The target is the putative N-acetyltransferase YjaB from Actinomycetes.

Target sequence: MTSSPRHDADLAGRPETPRVRRATAADGEAVTAVFLASRAAALPYLPRLHSDEQTRAWIEAVVLPGSTVWVAELGDPAEVVGFAALDGTVLDHLYLRPDVRRRGIGTALLETVREASPGRLSLHVFQRNTGARAFYERHGFLAGEFDDGSRNEENEPDVTYHWTAG

Starting binder sequence: SGEELRRAFLRVYRRRGLPDAALEEFERLLDELTRAEFFSVPQARAYGAIHALVESLYDRGLITEADAREVHGTQKREFGPPMRQ

Folding the sequences together gives this model.
Amino acid sequence: MTSSPRHDADLAGRPETPRVRRATAADGEAVTAVFLASRAAALPYLPRLHSDEQTRAWIEAVVLPGSTVWVAELGDPAEVVGFAALDGTVLDHLYLRPDVRRRGIGTALLETVREASPGRLSLHVFQRNTGARAFYERHGFLAGEFDDGSRNEENEPDVTYHWTAG
Amino acid sequence: SGEELRRAFLRVYRRRGLPDAALEEFERLLDELTRAEFFSVPQARAYGAIHALVESLYDRGLITEADAREVHGTQKREFGPPMRQ
Repeated sequence: MTSSPRHDADLAGRPETPRVRRATAADGEAVTAVFLASRAAALPYLPRLHSDEQTRAWIEAVVLPGSTVWVAELGDPAEVVGFAALDGTVLDHLYLRPDVRRRGIGTALLETVREASPGRLSLHVFQRNTGARAFYERHGFLAGEFDDGSRNEENEPDVTYHWTAG
Repeated sequence: SGEELRRAFLRVYRRRGLPDAALEEFERLLDELTRAEFFSVPQARAYGAIHALVESLYDRGLITEADAREVHGTQKREFGPPMRQ
């Protein structure tokens, strides 16, 4: 028995390497699950304003059709563990399942978004979401306007970040 | 109230001479959108149906990409929720 091709394939295509693809309408349930789990873990201090059913309807009817959306998959069979949604230059969403953070998946999604963008991006982050802020700052985003939260439905202070291709 | 979205669609409707059936369907969907409660399931469905109507007109060659962007952009500004991470 020669050296297993599985060993060579594992080294070249490690199971932990994310696969990024465009989302389809069939991804609605998986994208909704990532959205809800990620926000519950990262933003436990926010008021619960919307039911899971309302959130799913919004993702399926508004986000998926109205944005360019990618999912990140891990494993075999593939499981959706993250997604990003780009509308023009605005990165509305970038979320990961909590258990897969710090594995380069967010970076893979962000690089896909940057490649698809017109060379500039903006986004909004709650000021208390220090994990997201650190992530974007590491990736060359600069904090711009800080807001007291009066213009968002959660009434939670936020900050706008900007990135421009160099 | 949906006035901006109505005006944007009417501009495109007149500019391209769209069939009356397209305006009738848009008006019906806009009425559903404006009567629905904020962030309700019916609101999301009406929003999505208007988006799909505009995409169908583009796919059929009845409007340009720029026309579709005009309507979609207005719809998001008037009815899209603000997004924060």

All structures and outcomes here are computed predictions rather than measurements, and real binding may differ.

## Variant 1: F39Q and A44L

The binder's loop residue F39 rests against target H50, Q54 and W58, while A44 in helix 3 touches target A57 and W58. With both F39Q and A44L, the variant scores below the starting sequence, which remains the working design.

Q39 hydrogen bonds to target H50 and E153 but leaves W58, whereas L44 keeps alanine's partners. Polar bonds may be a poor exchange for aromatic packing, though this variant cannot separate the two replacements.

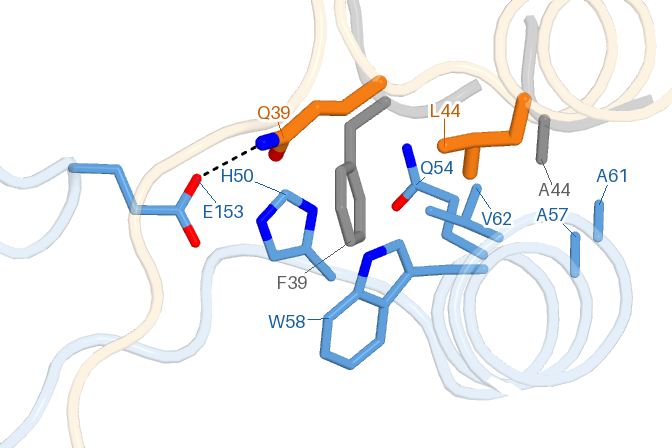
F39Q and A44L near target H50, Q54, A57, W58 and E153, with old side chains gray, new ones orange and target residues blue. Throughout, dashed lines are the polar contacts of just the one model drawn; a bond that most other predictions lack is treated as absent in the text.

## Variant 2: Q43Y

Q43, in binder helix 3, has no lasting contact with the target. Tyrosine here is far superior by the score, and Q43Y enters the working design.

Y43 has no steady partner on the target either. Elsewhere, binder F38 meets target E153 and binder H51 leaves target P65. These shifts do not readily explain so large a gain.

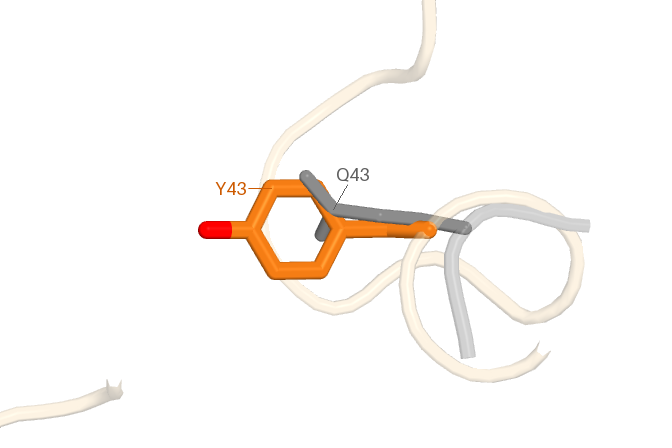
Q43Y, with no target residue near enough to be drawn.

## Variant 3: Y43E and R77E

Glutamate replaces both Y43 and R77, a residue of binder helix 4; neither steadily touches the target. The pair is predicted to destabilize the complex greatly and is discarded.

E43 lies against target W58, while E77 makes no lasting contact. Added negative charge may be unfavorable near this site's many acidic residues, but either replacement could be responsible.

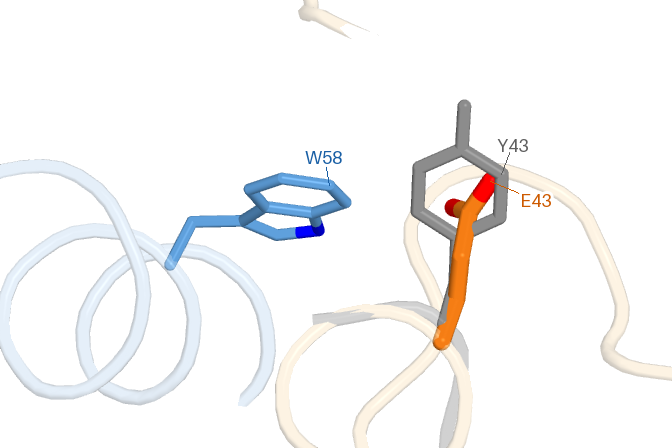
Y43E beside target W58.

## Variant 4: R84K

In the binder's terminal loop, R84 contacts target H124, F126 and N152 and forms a salt bridge with D158. R84K is less likely to bind, by the model, so arginine stays.

Lysine keeps these neighbors and a backbone hydrogen bond to target R39, but loses the salt bridge. Its small amino group may suit this spot less well than arginine's broad, flat tip, despite the equal charge.

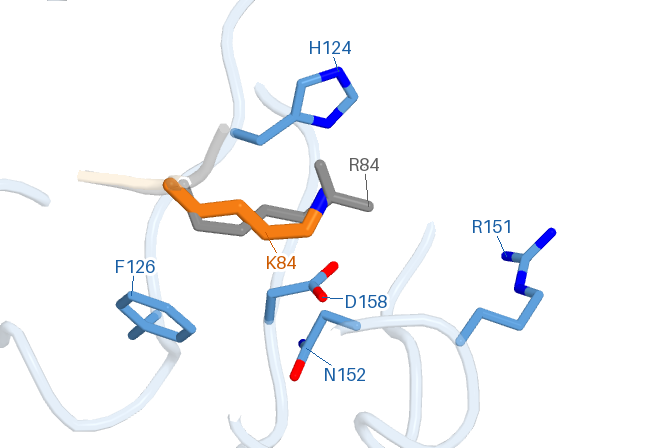
R84K among target H124, F126, N152 and D158.

## Variant 5: F39Y

F39Y adds a hydroxyl to the binder ring that lies against target H50, Q54 and W58. The variant scores far below the working design and is dropped.

Tyrosine touches the same residues, although neighboring binder F38 loses target E153. The contacts explain little, but the hydroxyl may be costly to accommodate where a nonpolar ring edge fits.

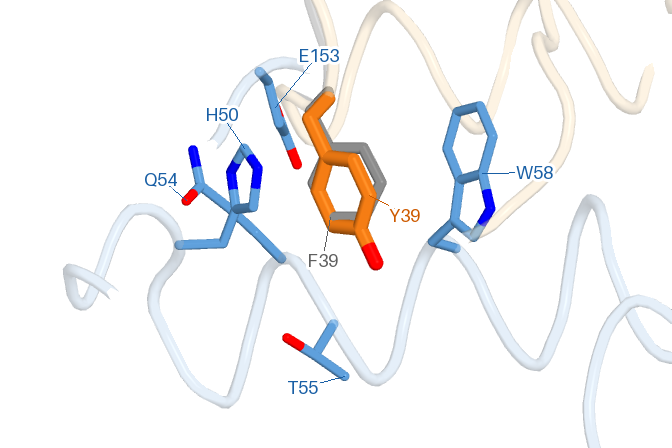
F39Y near target H50, Q54, W58 and E153.

## Variant 6: P81F

Binder P81, a loop residue touching target W58, becomes phenylalanine. The score is essentially unchanged, and proline is retained.

F81 also rests on W58. Binder M83 gains target F35, while binder F38 loses target E153 and binder K76 loses its salt bridge to target D92. Gains and losses may roughly cancel.

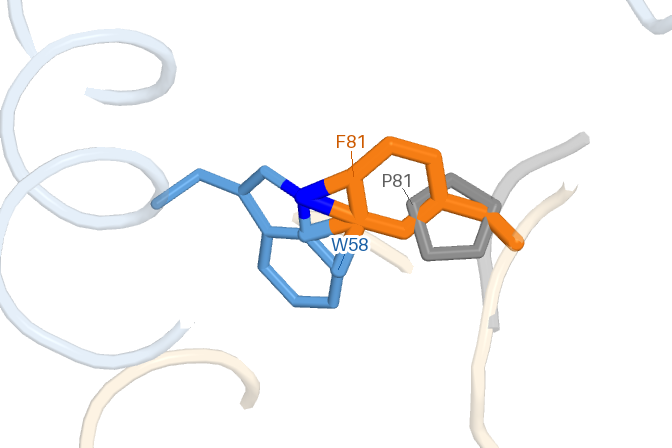
P81F beside target W58.

## Variant 7: Q85K

The binder's last residue, Q85, hydrogen bonds to target Y136 and the backbone of L91, packs against H93, V125 and Y136, and pairs its backbone with those of H124 and F126. By the model, Q85K is much less likely to bind, and it is rejected.

Lysine retains only the H93 contact. An amide both donates and accepts hydrogen bonds, and a longer side chain that only donates probably cannot sustain the same network.

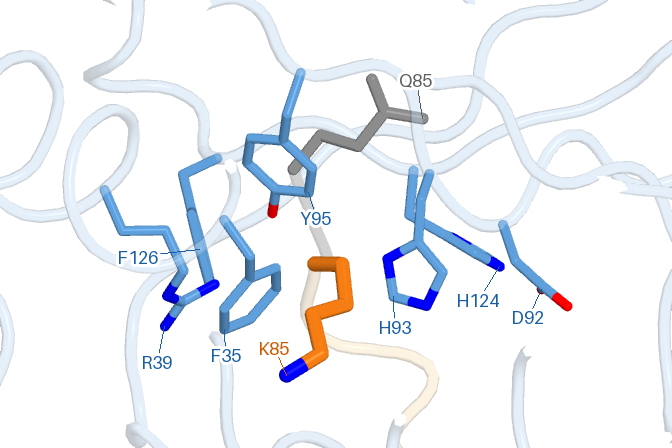
Q85K near target D92, H93, H124 and F126.

## Variant 8: V41R

In the working design, V41 of helix 3 sits against target E53, Q54 and A57. Its replacement by arginine is far inferior by the score, so valine remains.

R41 forms a salt bridge with E53 but gives up valine's packing, and binder A44 also loses target A57. The charge pair apparently cannot make up for the close fit of a compact side chain against this target helix.

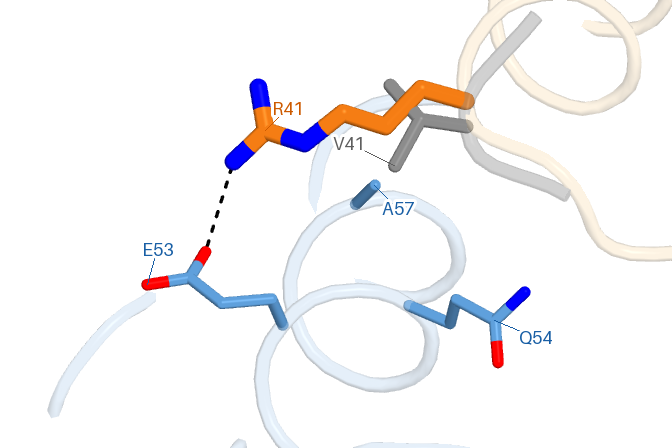
V41R alongside target E53, Q54 and A57.

## Variant 9: Q85R

Q85R puts arginine in place of the binder glutamine that bonds to target L91, H124, F126 and Y136. This replacement is predicted to destabilize the complex strongly and is not kept.

Arginine only grazes the target, including D92, H124 and D158, and the hydrogen bonds disappear. It is probably too long to sit as glutamine does, even with acidic partners nearby.

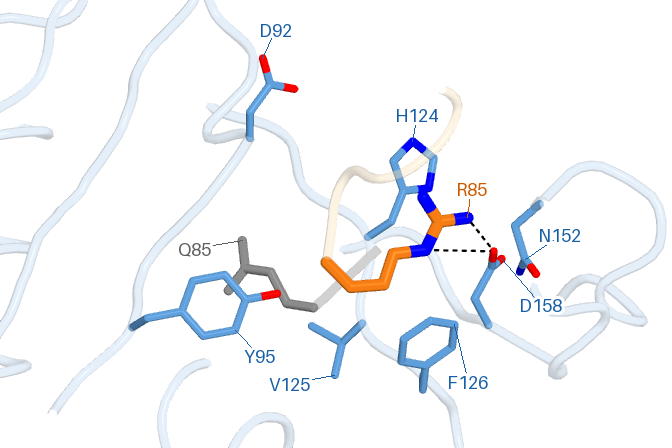
Q85R near target D92, H124, V125 and D158.

## Variant 10: F39H

Histidine replaces binder F39 in its place against target H50, Q54 and W58. The result scores far below the working design, which keeps phenylalanine.

H39 hydrogen bonds to H50 and still touches W58, but no longer packs against Q54. Like glutamine and tyrosine, it brings polar atoms to a position that seems to prefer a nonpolar ring.

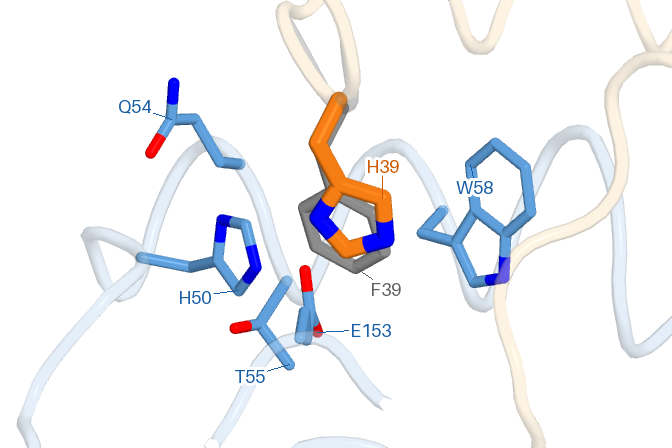
F39H near target H50, Q54 and W58.

## Variant 11: Q85T

Q85T shortens the binder side chain that reaches target L91 and Y136, while leaving it neutral and polar. By the score, this variant is far inferior, and it is set aside.

Threonine merely brushes target H124 and F126. Taken with lysine and arginine, this suggests that the site needs both glutamine's length and its amide.

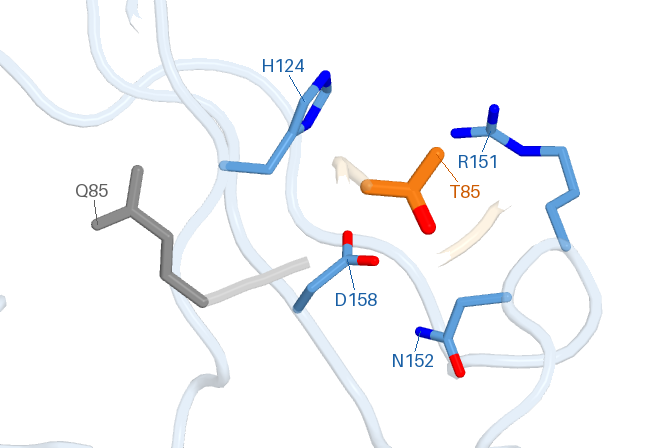
Q85T, with the old binder laid onto the new pose, near target H124, R151, N152 and D158.

## Variant 12: A44L

Binder A44, which touches target A57 and W58, now becomes leucine with no accompanying replacement. A44L is predicted to stabilize the complex and joins the working design.

Leucine keeps both partners and adds target Q54, probably filling space that alanine leaves empty. Binder F39 gains a backbone hydrogen bond to Q54 and binder M83 reaches target F35, though binder P81 leaves W58. The result points to F39Q as the likely liability in variant 1, although that variant also lacks Y43.

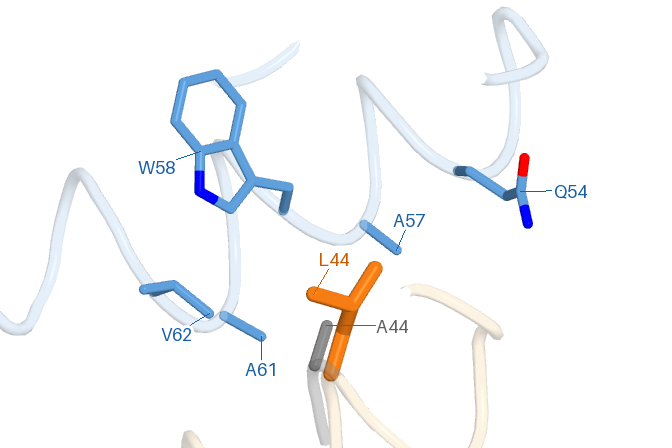
A44L near target Q54, A57 and W58.

## Variant 13: G48Y and M83L

G48 in binder helix 3 only skims target A61, and the loop residue M83 rests against target F35, W58 and H93. Together, G48Y and M83L make the binder much less likely to bind, by the model, and neither is adopted.

The binder cannot be placed reliably, so no new contacts can be assigned. Tyrosine might crowd a space suited to glycine, but its effect cannot be separated from that of leucine.

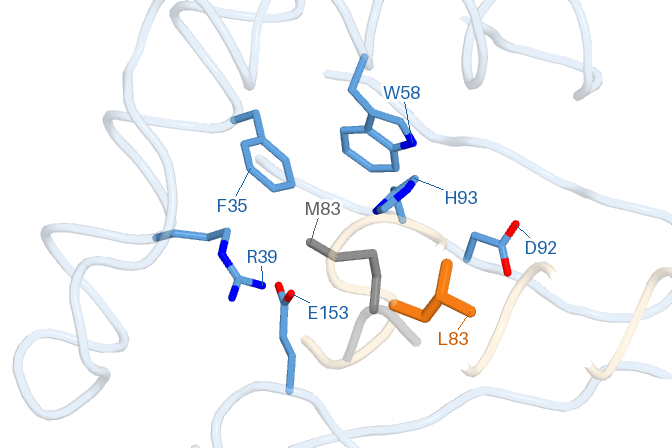
M83L near target F35, W58 and H93.

## Variant 14: P82R and M83I

In the binder's terminal loop, P82 lies against target N152 and E153, and M83 against target F35, W58 and H93. The combination of P82R and M83I scores above the working design, and both are carried forward.

R82 makes only glancing contact with target R151, N152 and E153, while I83 keeps methionine's partners. New hydrogen bonds join the backbone of binder R84 to target Y95, and binder Q85 to the backbone of target D92. The loop may settle more favorably, though neither replacement can be credited alone.

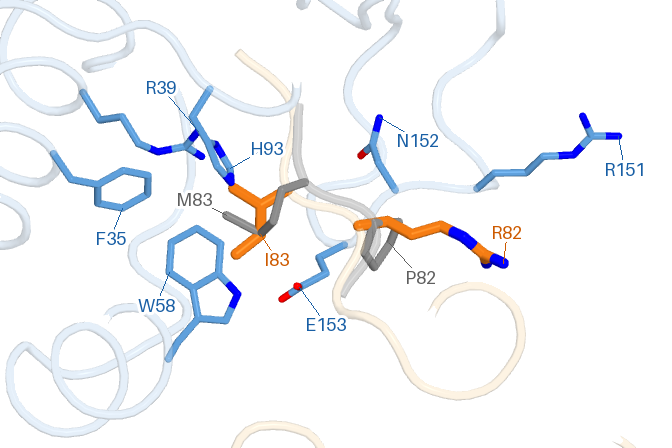
P82R and M83I near target F35, W58, H93, N152 and E153.

## Variant 15: R84W

Tryptophan replaces binder R84, which packs among target H124, F126 and N152 and pairs its charge with D158. The variant scores about level with the working design, so arginine is kept.

W84 loses the salt bridge but preserves the packing and backbone hydrogen bonds, and adds target R151. The salt bridge thus appears dispensable. A broad, flat group, which lysine lacks, may matter more than charge alone.

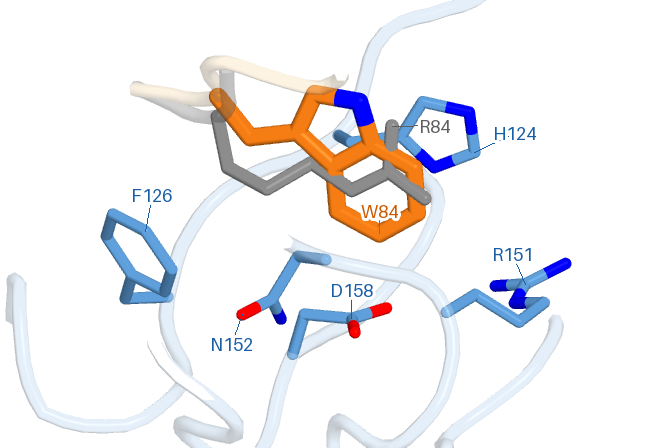
R84W among target H124, F126, R151, N152 and D158.

## Variant 16: I83F

I83F places a ring where the binder's isoleucine meets target F35, W58 and H93. It proves inferior by the score, and isoleucine stays.

Phenylalanine keeps F35 and W58 but loses H93, and binder Q85 loses its contacts with target D92. The bulkier side chain may nudge the end of the loop out of position.

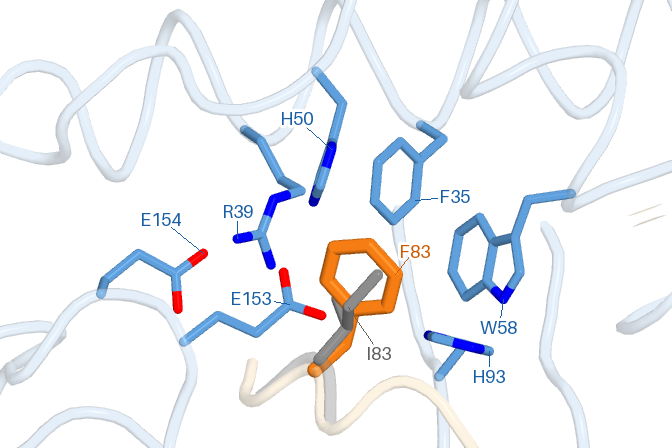
I83F near target F35, W58 and H93.

## Variant 17: L44F

Binder L44, in contact with target Q54, A57 and W58, is enlarged to phenylalanine. The predicted stability of the complex hardly changes, and leucine remains.

F44 trades Q54 for target V62. Binder F39 loses its backbone bond to Q54, and binder V41 loses A57. The position seems to accept either large hydrophobic residue.

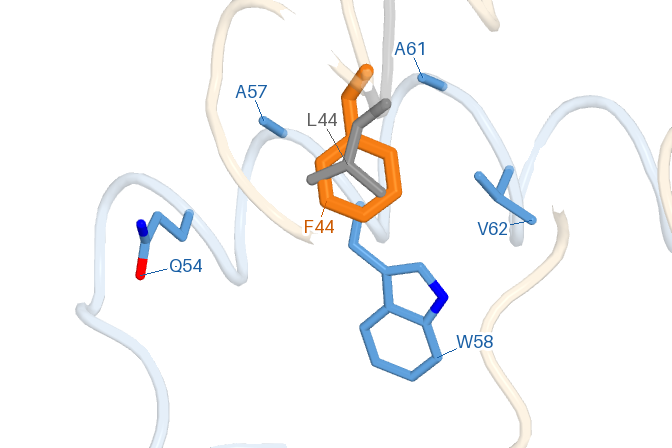
L44F near target Q54, A57, W58 and V62.

## The final design

The best design is variant 14, which carries Q43Y, A44L, P82R and M83I and scores far above the starting binder.

Final binder sequence: SGEELRRAFLRVYRRRGLPDAALEEFERLLDELTRAEFFSVPYLRAYGAIHALVESLYDRGLITEADAREVHGTQKREFGPRIRQ

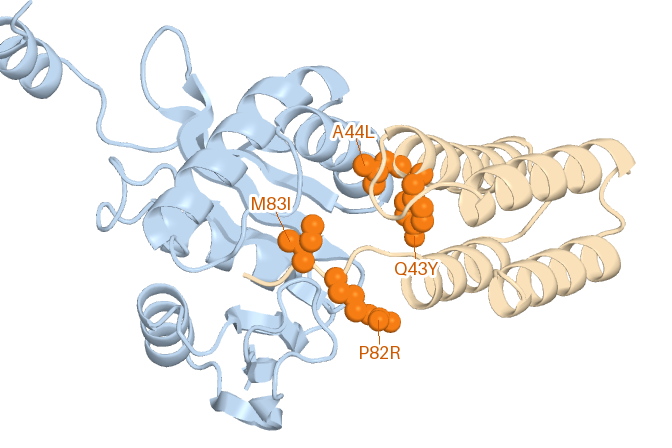
The final complex, with the target pale blue, the binder pale orange and side chains that differ from the start as orange spheres.

The predictions favor a binder that covers the target surface around Q54, A57 and W58 with nonpolar side chains: phenylalanine at binder position 39, compact valine at 41, and leucine or phenylalanine at 44. Tyrosine is strongly favored over glutamine at 43, for reasons the contacts leave unclear. Binder Y47 and H51 extend the interface to target V62, P65 and G66, and binder K76 pairs with target D87 and D92, although these binder positions are untested.

In the binder's terminal loop, the predictions favor isoleucine at 83 together with arginine at 82, arginine or tryptophan at 84, and especially glutamine at 85, which bonds to the target's backbone and Y136. They argue against polar groups at 39, arginine at 41, phenylalanine at 83, lysine at 84, and lysine, arginine or threonine at 85, as well as the pairs Y43E with R77E and G48Y with M83L.